Designing a nanobody against a Brevibacterium DUF2218 protein

The starting design was a 120-residue nanobody that used all three CDR loops to cover a mostly helical face of a DUF2218 domain-containing protein from Brevibacterium. Every structure and outcome here was predicted by computation, and none was checked at the bench.

Target sequence: MTEDNAAVAQTPETPTSPVNHHIPHTVESRALVPTERPGRYGKQLAAHMGRKVPATWDEVTQTGVITFFDEAARARLAATDDGLDMTMTAIDAAALDRFEWVLGIHLIRFGAREDMECHWIRSDGAPGTSQTPHDLEERAKEKAAQKEAAQQQES

Starting nanobody: QVQLQESGGGLVQAGGSLRLSCAASGSIGEIFFMDWDRQAPGKQRELVATILGGGYKYYADSVKGRFTISRDNAKNTVYLQMNSLKPEDTAVYYCNAEIAGDEGGFEDYWGQGTQVTVSS

Predicted structure:
Amino acid sequence: MTEDNAAVAQTPETPTSPVNHHIPHTVESRALVPTERPGRYGKQLAAHMGRKVPATWDEVTQTGVITFFDEAARARLAATDDGLDMTMTAIDAAALDRFEWVLGIHLIRFGAREDMECHWIRSDGAPGTSQTPHDLEERAKEKAAQKEAAQQQES
Amino acid sequence: QVQLQESGGGLVQAGGSLRLSCAASGSIGEIFFMDWDRQAPGKQRELVATILGGGYKYYADSVKGRFTISRDNAKNTVYLQMNSLKPEDTAVYYCNAEIAGDEGGFEDYWGQGTQVTVSS
Repeated sequence: MTEDNAAVAQTPETPTSPVNHHIPHTVESRALVPTERPGRYGKQLAAHMGRKVPATWDEVTQTGVITFFDEAARARLAATDDGLDMTMTAIDAAALDRFEWVLGIHLIRFGAREDMECHWIRSDGAPGTSQTPHDLEERAKEKAAQKEAAQQQES
Repeated sequence: QVQLQESGGGLVQAGGSLRLSCAASGSIGEIFFMDWDRQAPGKQRELVATILGGGYKYYADSVKGRFTISRDNAKNTVYLQMNSLKPEDTAVYYCNAEIAGDEGGFEDYWGQGTQVTVSS
């Protein structure tokens, strides 16, 4: 922090202001993903995300929290008898859409051998986004096409 | 088969600026996160900044307000604009990309690093 409190000329470049931006979460969605290993996947998801954003997993309660990017969204994970239960809250619908996708696509890739699907339902009952094995197939096709293109270039 | 190439490091006086670049090439597929990490002599590697496609960004507290991460998706390139550099920013800066694995899961690829030295 640099202060200017005198008649001396201020520098024209102020420090880039940190954006202290607190917006309440006003939208919510939920996904229950059937699996016999909800604790394993919940822990894996939280640990993976924790390398990028704040995330925790509690081994005793079998729950976790993931906080996305200046609290644009927050996910709560719980291992339950019916599978991995995930609740997402966000500052707006665009953030909700984006972070449903981020969290769900990571989960179904971890559970690809179980053919996992993740389907989000908004708090008003409307459908949210979905992540399915078809999505994984489409991304594999994109990667293969890039590999062919890269083989035609000098590195 | 995935290669990350950092550039833009160097020697700079305190208060100065540098811009790092990291270009990803090869069989990349979808890149989810691209990060800059740094490692100072005798210290553990630490996350500096990360960017998710679509423009969401995270910064370590030590660099907030001074560093800006950005991404050119068409070129699979991430940038780190470093302003108001301090001697404490001296480190090797590494680029990381999180890419979908072939058999499920995710893989992290790392560049070889670029040295940033900030003199007082």

Numbering runs sequentially along each chain, without an antibody scheme. CDR2 lay against a hydrophobic patch formed by target Phe69, Phe99 and Val102, while CDR3 sat by target His48, His106, Arg109 and Phe110. Between them, target Lys52 met residues from both CDR1 and CDR3. This nanobody was the initial working design.

For the F33L/D35N variant, predicted binding deteriorated sharply. In CDR1, Phe33 had rested against target Lys52 and Phe69, and Asp35 had formed a salt bridge with that lysine. The variant could not be placed reliably, plausibly because it gave up both aromatic surface and a complementary charge.

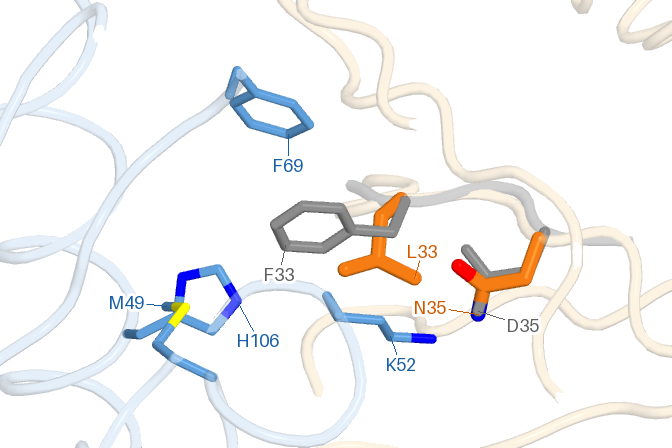
F33L and D35N are overlaid on the earlier pose near target Lys52 and Phe69, with old side chains gray, new ones orange and target residues blue. The close-ups each come from a single predicted structure, whose polar contacts are dashed; the text goes by what most predictions agree on, which may be fewer bonds.

In silico, the E30Q/Y56T variant's affinity declined steeply relative to the working design. Glu30 in CDR1 had paired with target Arg139, and Tyr56 in CDR2 had covered target Phe69, Ala72, Arg98 and Phe99. No dependable pose emerged. Glutamine lacks the charge, and threonine was probably too short to span the patch.

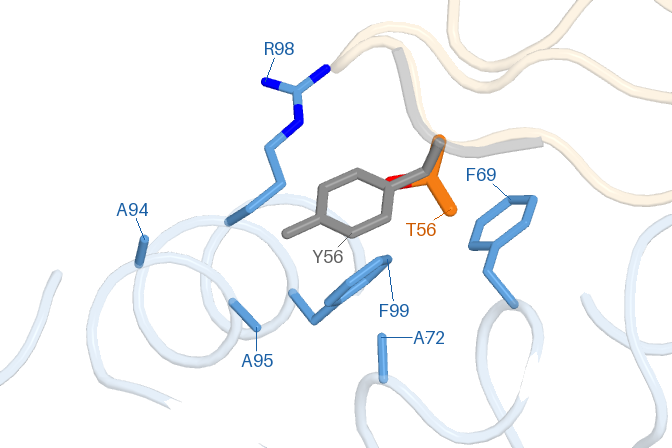
Y56T is overlaid on the earlier pose near target Phe69, Arg98 and Phe99.

T50W with N96W was predicted to reduce affinity greatly. Thr50 in CDR2 had touched target Phe69, and Asn96 in CDR3 had hydrogen-bonded to target Lys52. The variant's placement was uncertain, perhaps because there was no room for one or both tryptophans.

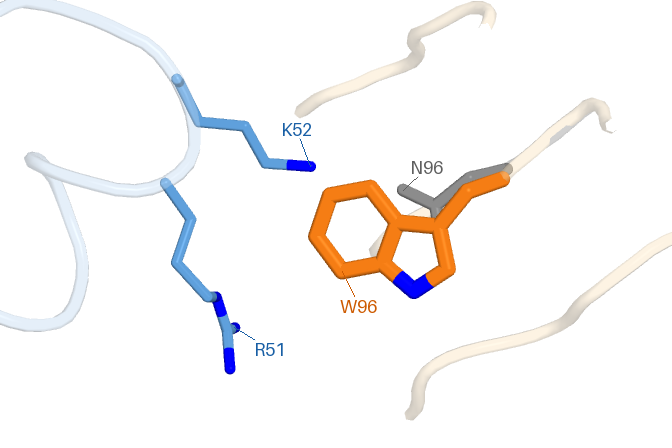
N96W is overlaid on the earlier pose near target Arg51 and Lys52.

The modelled affinity of Y56M/F106E trailed far behind the working design's. It lost the Tyr56 ring in CDR2 and the Phe106 ring in CDR3, the latter from among target His48, His106, Arg109 and Phe110. No clear pose formed, and partly burying a carboxylate there would probably be costly.

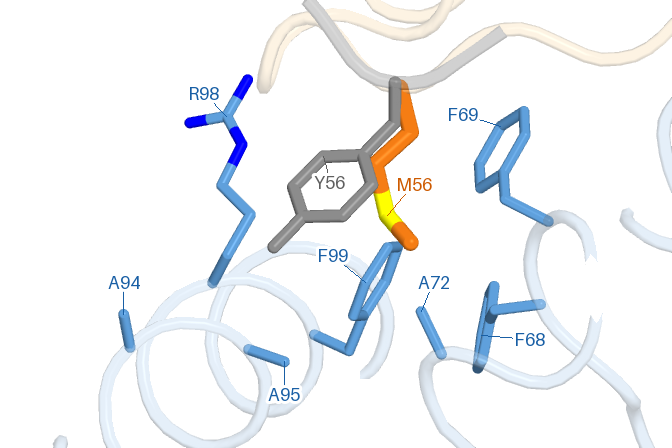
Y56M is overlaid on the earlier pose near target Phe69, Ala72 and Phe99.

Introduced together, G105I and F106H severely compromised predicted affinity. The backbone of Gly105 in CDR3 had hydrogen-bonded to target Arg109. Isoleucine may have distorted the loop, and histidine is more polar than the ring it replaced, but there was no trustworthy pose to inspect.

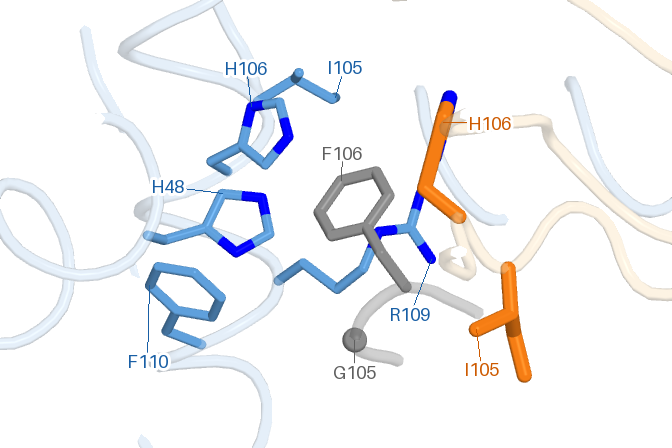
G105I and F106H are shown with target His106, Arg109 and Phe110.

The I28L/Y58V variant was expected to bind more weakly than the working design. Ile28 in CDR1 had bonded through its backbone to target Gln146, and Tyr58 in CDR2 had leaned on target Phe69. The new pose was unresolved, though valine's short reach offered one possible explanation.

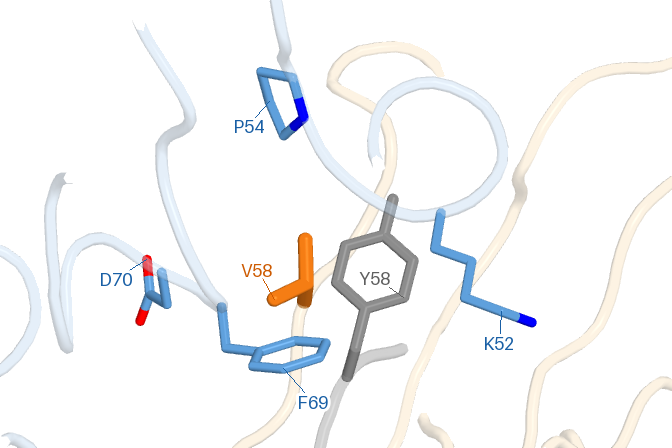
Y58V is shown with target Lys52, Pro54 and Phe69.

For G29R/D108S, computed binding deteriorated badly. Gly29 in CDR1 had made a backbone hydrogen bond to target Gln146, and Asp108 in CDR3 had salt-bridged target Arg51 and Lys52. The variant found no convincing position. Adding a positive charge while removing a negative one probably suited this basic surface poorly.

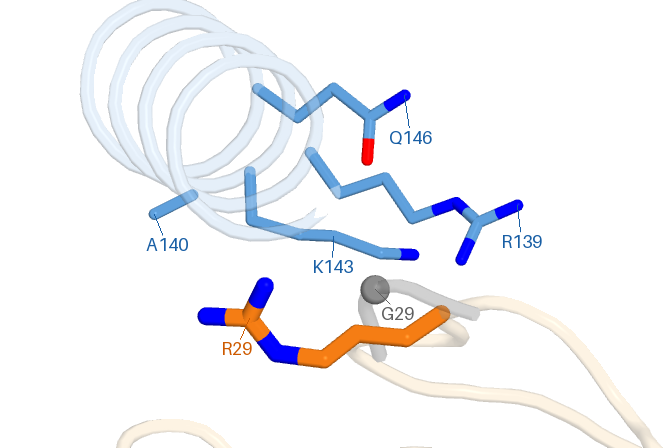
G29R is shown with target Arg139, Lys143 and Gln146.

In silico, the affinity of F106A/D108Q fell far below the working design's. These CDR3 substitutions removed the ring beside target Phe110 and the charge facing target Arg51 and Lys52. Either loss could have mattered, and the complex was again poorly defined.

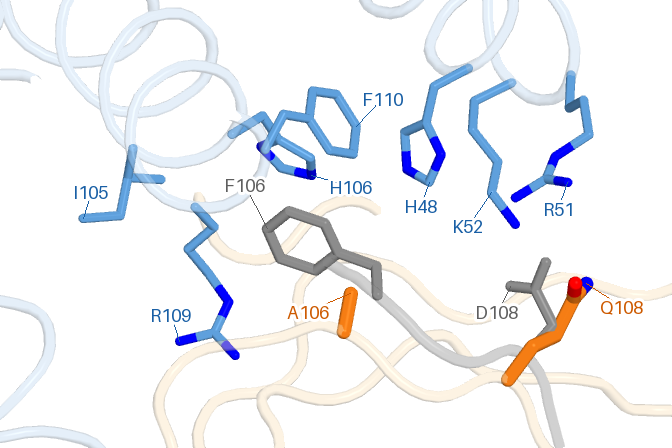
F106A and D108Q are overlaid on the earlier pose near target Arg51, Lys52 and Phe110.

L52F with G53P was predicted to reduce affinity. In CDR2, Phe52 kept leucine's contacts with target Phe69, Phe99 and Val102, but not Arg98. Pro53 only grazed that arginine, where glycine had made a backbone hydrogen bond. The nanobody also shifted, parting its Phe33 from target Phe69 and breaking the Ala100 backbone bond to target Lys143. The starting nanobody remained the working design.

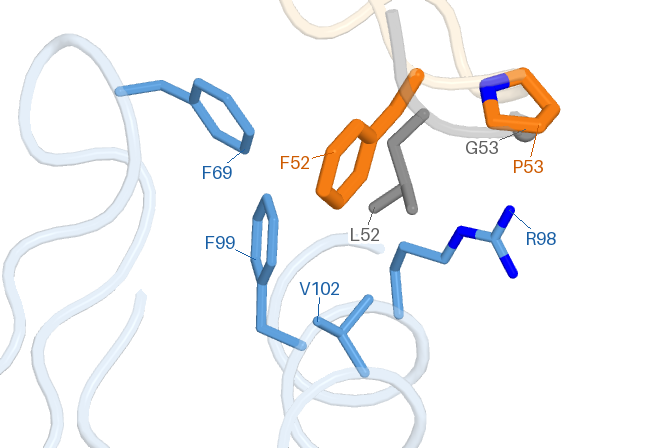
L52F and G53P are shown with target Phe69, Arg98, Phe99 and Val102.

The predicted affinity conferred by K57A/Y58R far exceeded the working design's, and both CDR2 substitutions were carried forward. In an adjusted pose, Arg58 retained tyrosine's contact with target Phe69, reached target Pro54 and hydrogen-bonded to the backbone of target Lys52. Arginine can pack with its long stem while donating hydrogen bonds from its tip. Position 57 only brushed Phe69 before and after, so the contacts pointed toward Arg58, although neither substitution was tried alone.

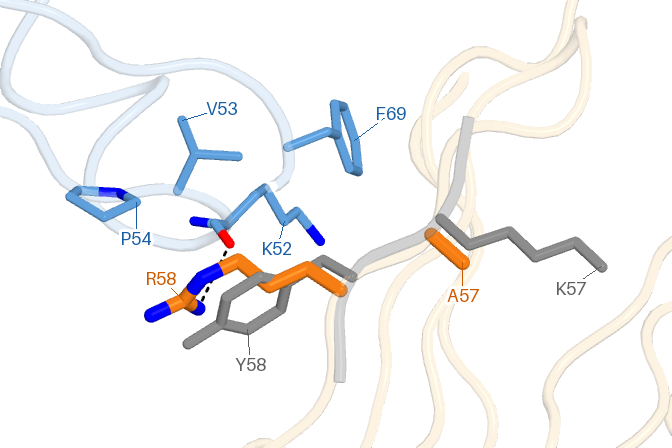
K57A and Y58R are shown with target Lys52, Val53, Pro54 and Phe69.

Introduced into this new working design, E98L and A100L heavily compromised modelled affinity. In CDR3, Glu98 had hydrogen-bonded to target His48 and His106, and Ala100 had lain against target Arg109. No reliable pose remained. A leucine side chain could not replace those hydrogen bonds, and the extra bulk at 100 may have crowded the arginine.

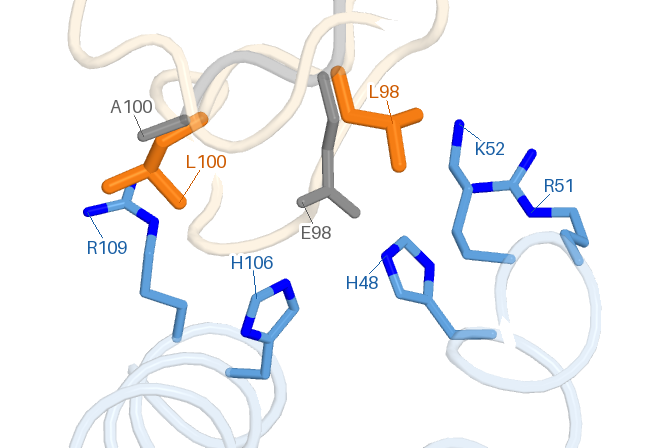
E98L and A100L are overlaid on the earlier pose near target His48, His106 and Arg109.

The F33R/D108N variant was expected to bind much more weakly than the working design. Binder Phe33 had nestled against target Met49, Lys52 and Phe69, while Asp108 had paired with target Arg51. The variant could not be positioned with confidence, perhaps because it brought positive charge toward Lys52 while withdrawing a nearby acid.

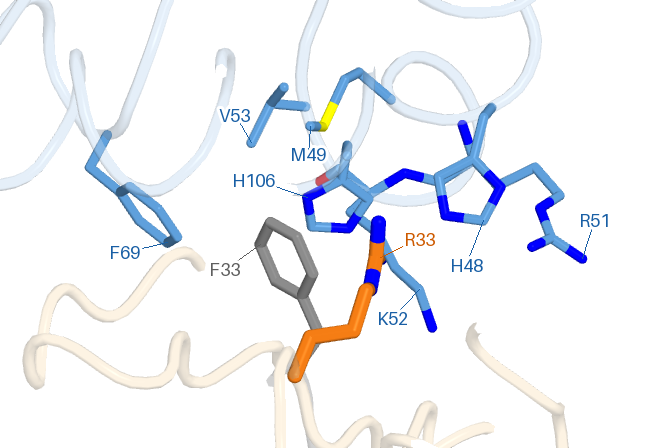
F33R is overlaid on the earlier pose near target Met49, Lys52 and Phe69.

For I28W/F106W, predicted binding persisted about unchanged, and the pair was not kept. Trp28 lay against target Gln146 and bonded to it through the backbone, where isoleucine by now made little contact. Trp106 kept phenylalanine's neighbors, adding target Ile105 and a hydrogen bond to the backbone of target His106. As the pose moved, binder Ser27 met target Lys143, but Gly105 lost its backbone bond with target Arg109, possibly offsetting the gains.

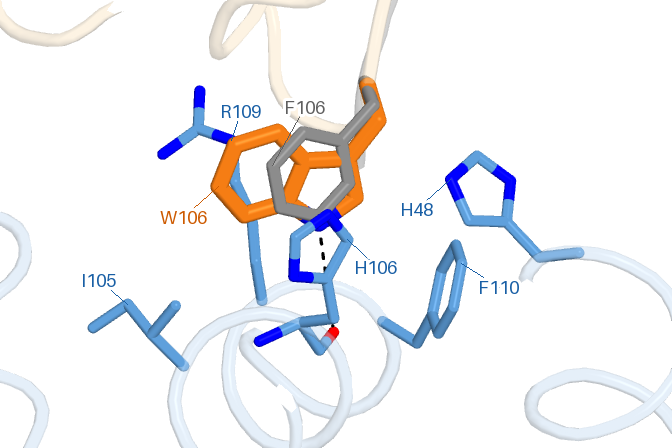
F106W is shown with target Ile105, His106, Arg109 and Phe110.

In silico, S27T/F32I was roughly on par with the working design, which stayed in place. In CDR1, Thr27 loosened serine's contact with target Lys147, and Ile32 met target Trp101 instead of Ile105 and His106. One hydrophobic contact seemed to stand in for another.

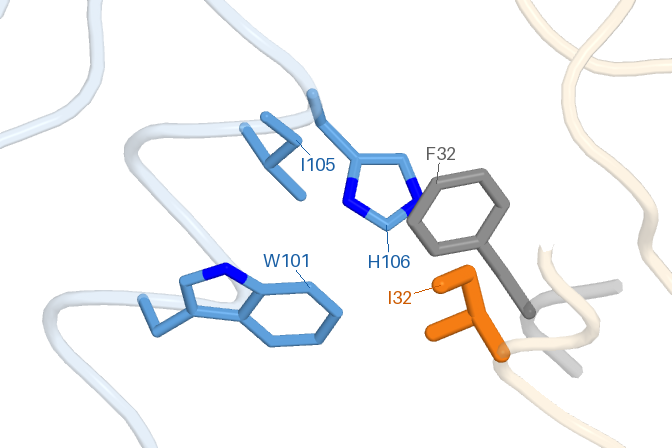
F32I is shown with target Trp101, Ile105 and His106.

G29P with G104R was predicted to lower affinity. Pro29 traded glycine's backbone bond to target Gln146 for contact with Lys143. In CDR3, Gly104 had scarcely met the target, whereas Arg104 reached target Ala112 and Arg113, bringing like charges together. The pose moved, costing binder Glu30 its packing against target Arg139, and Gly53 and Gly105 backbone bonds to target Arg98 and Arg109, respectively.

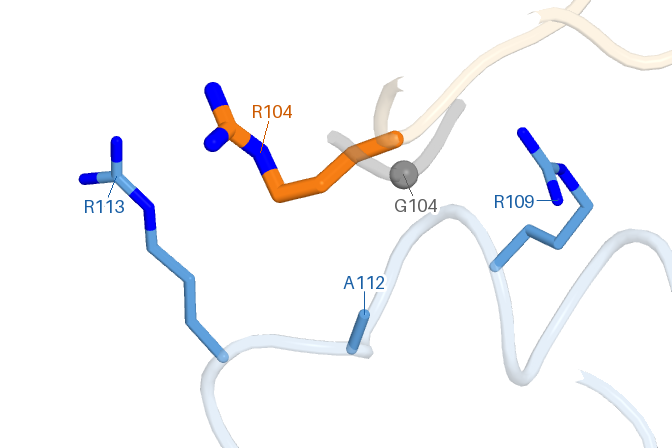
G104R is shown with target Arg109, Ala112 and Arg113.

The computed affinity of G55D/A100G exceeded that of the working design, which it replaced. Gly55 in CDR2 had lacked a steady partner, but Asp55 formed a salt bridge with target Arg98. Gly100 largely gave up alanine's contact with target Arg109. In the shifted pose, binder Leu52 no longer lay against target Arg98, and Gly53 and Gly105 lost backbone bonds to target Arg98 and Arg109. The new charge pair may have outweighed these losses.

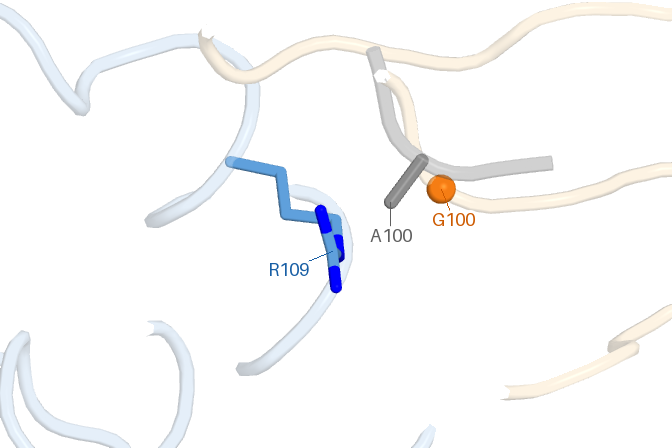
A100G is shown with target Arg109.

Introduced next, G53F and F106V improved predicted affinity and were both retained. Gly53 in CDR2 had been left without a stable contact, and Phe53 now covered target Arg98 and Val102. Val106 touched only target Phe110, giving up His48, His106 and Arg109. Added hydrophobic burial in CDR2 may have more than paid for the smaller CDR3 footprint, but the two effects were not separated.

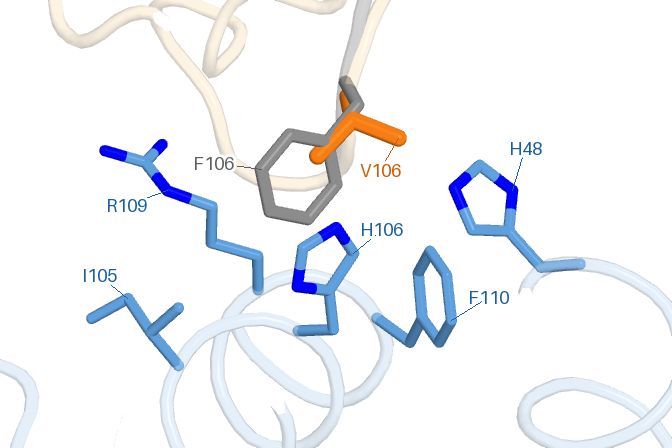
F106V is shown with target His48, His106, Arg109 and Phe110.

The R58W/G105D variant was expected to bind far more weakly than the working design. Trp58 still touched target Phe69 but lost arginine's contacts with target Val53 and Pro54 and its bond to the Lys52 backbone. Asp105 hardly reached target Arg109, with which glycine had shared a backbone-to-backbone bond. The shifted pose brought binder Phe33, Thr50 and Leu52 against target Val102, Phe69 and Phe99, respectively, evidently without compensating.

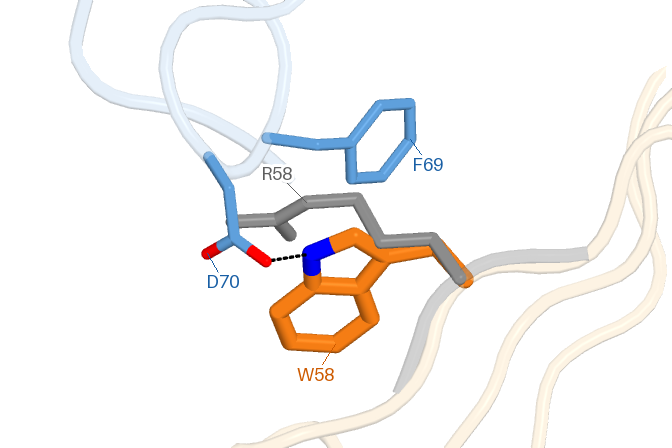
R58W is shown with target Phe69 and Asp70, with the old binder overlaid on the new pose.

The best design overall carried G53F, G55D, K57A, Y58R, A100G and F106V. Its interface was confidently modelled, and its predicted binding was far better than the start's.

Final nanobody: QVQLQESGGGLVQAGGSLRLSCAASGSIGEIFFMDWDRQAPGKQRELVATILFGDYARYADSVKGRFTISRDNAKNTVYLQMNSLKPEDTAVYYCNAEIGGDEGGVEDYWGQGTQVTVSS

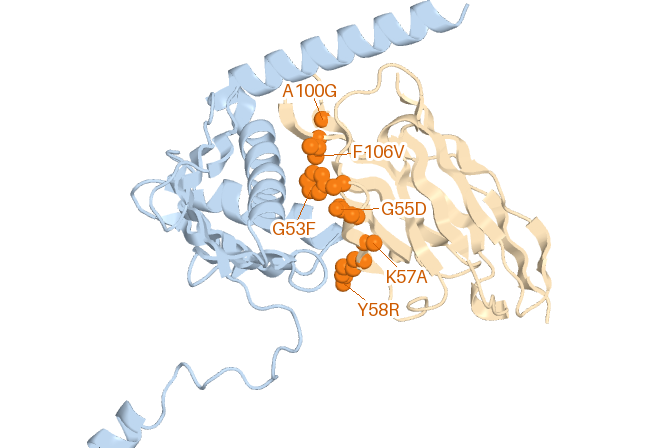
The final complex shows the target in pale blue and the nanobody in pale orange, with substituted side chains as orange spheres.

Taken together, the predictions favored a binder that covered the hydrophobic patch and met the surrounding basic residues with acids. In CDR2, that meant Leu52, Phe53 and Tyr56 over target Phe69, Phe99 and Val102, Asp55 beside target Arg98, and Arg58 reaching the backbone of target Lys52. Elsewhere they favored aromatic Phe33, acidic Asp35 and Asp108, and polar Asn96 around target Arg51 and Lys52, with Glu98 hydrogen-bonding to the two target histidines. Small residues suited binder positions 100 and 105. Position 106 appeared to need a hydrophobic side chain larger than alanine, though not necessarily a ring, while 27, 28 and 32 tolerated some change.

The predictions disfavored neutralizing the interface acids, making position 106 polar, crowding 50 and 96, removing the rings at 33 and 56, and placing arginine against the target's positive side chains. Because every variant carried two substitutions, each of these single-position preferences remained an inference.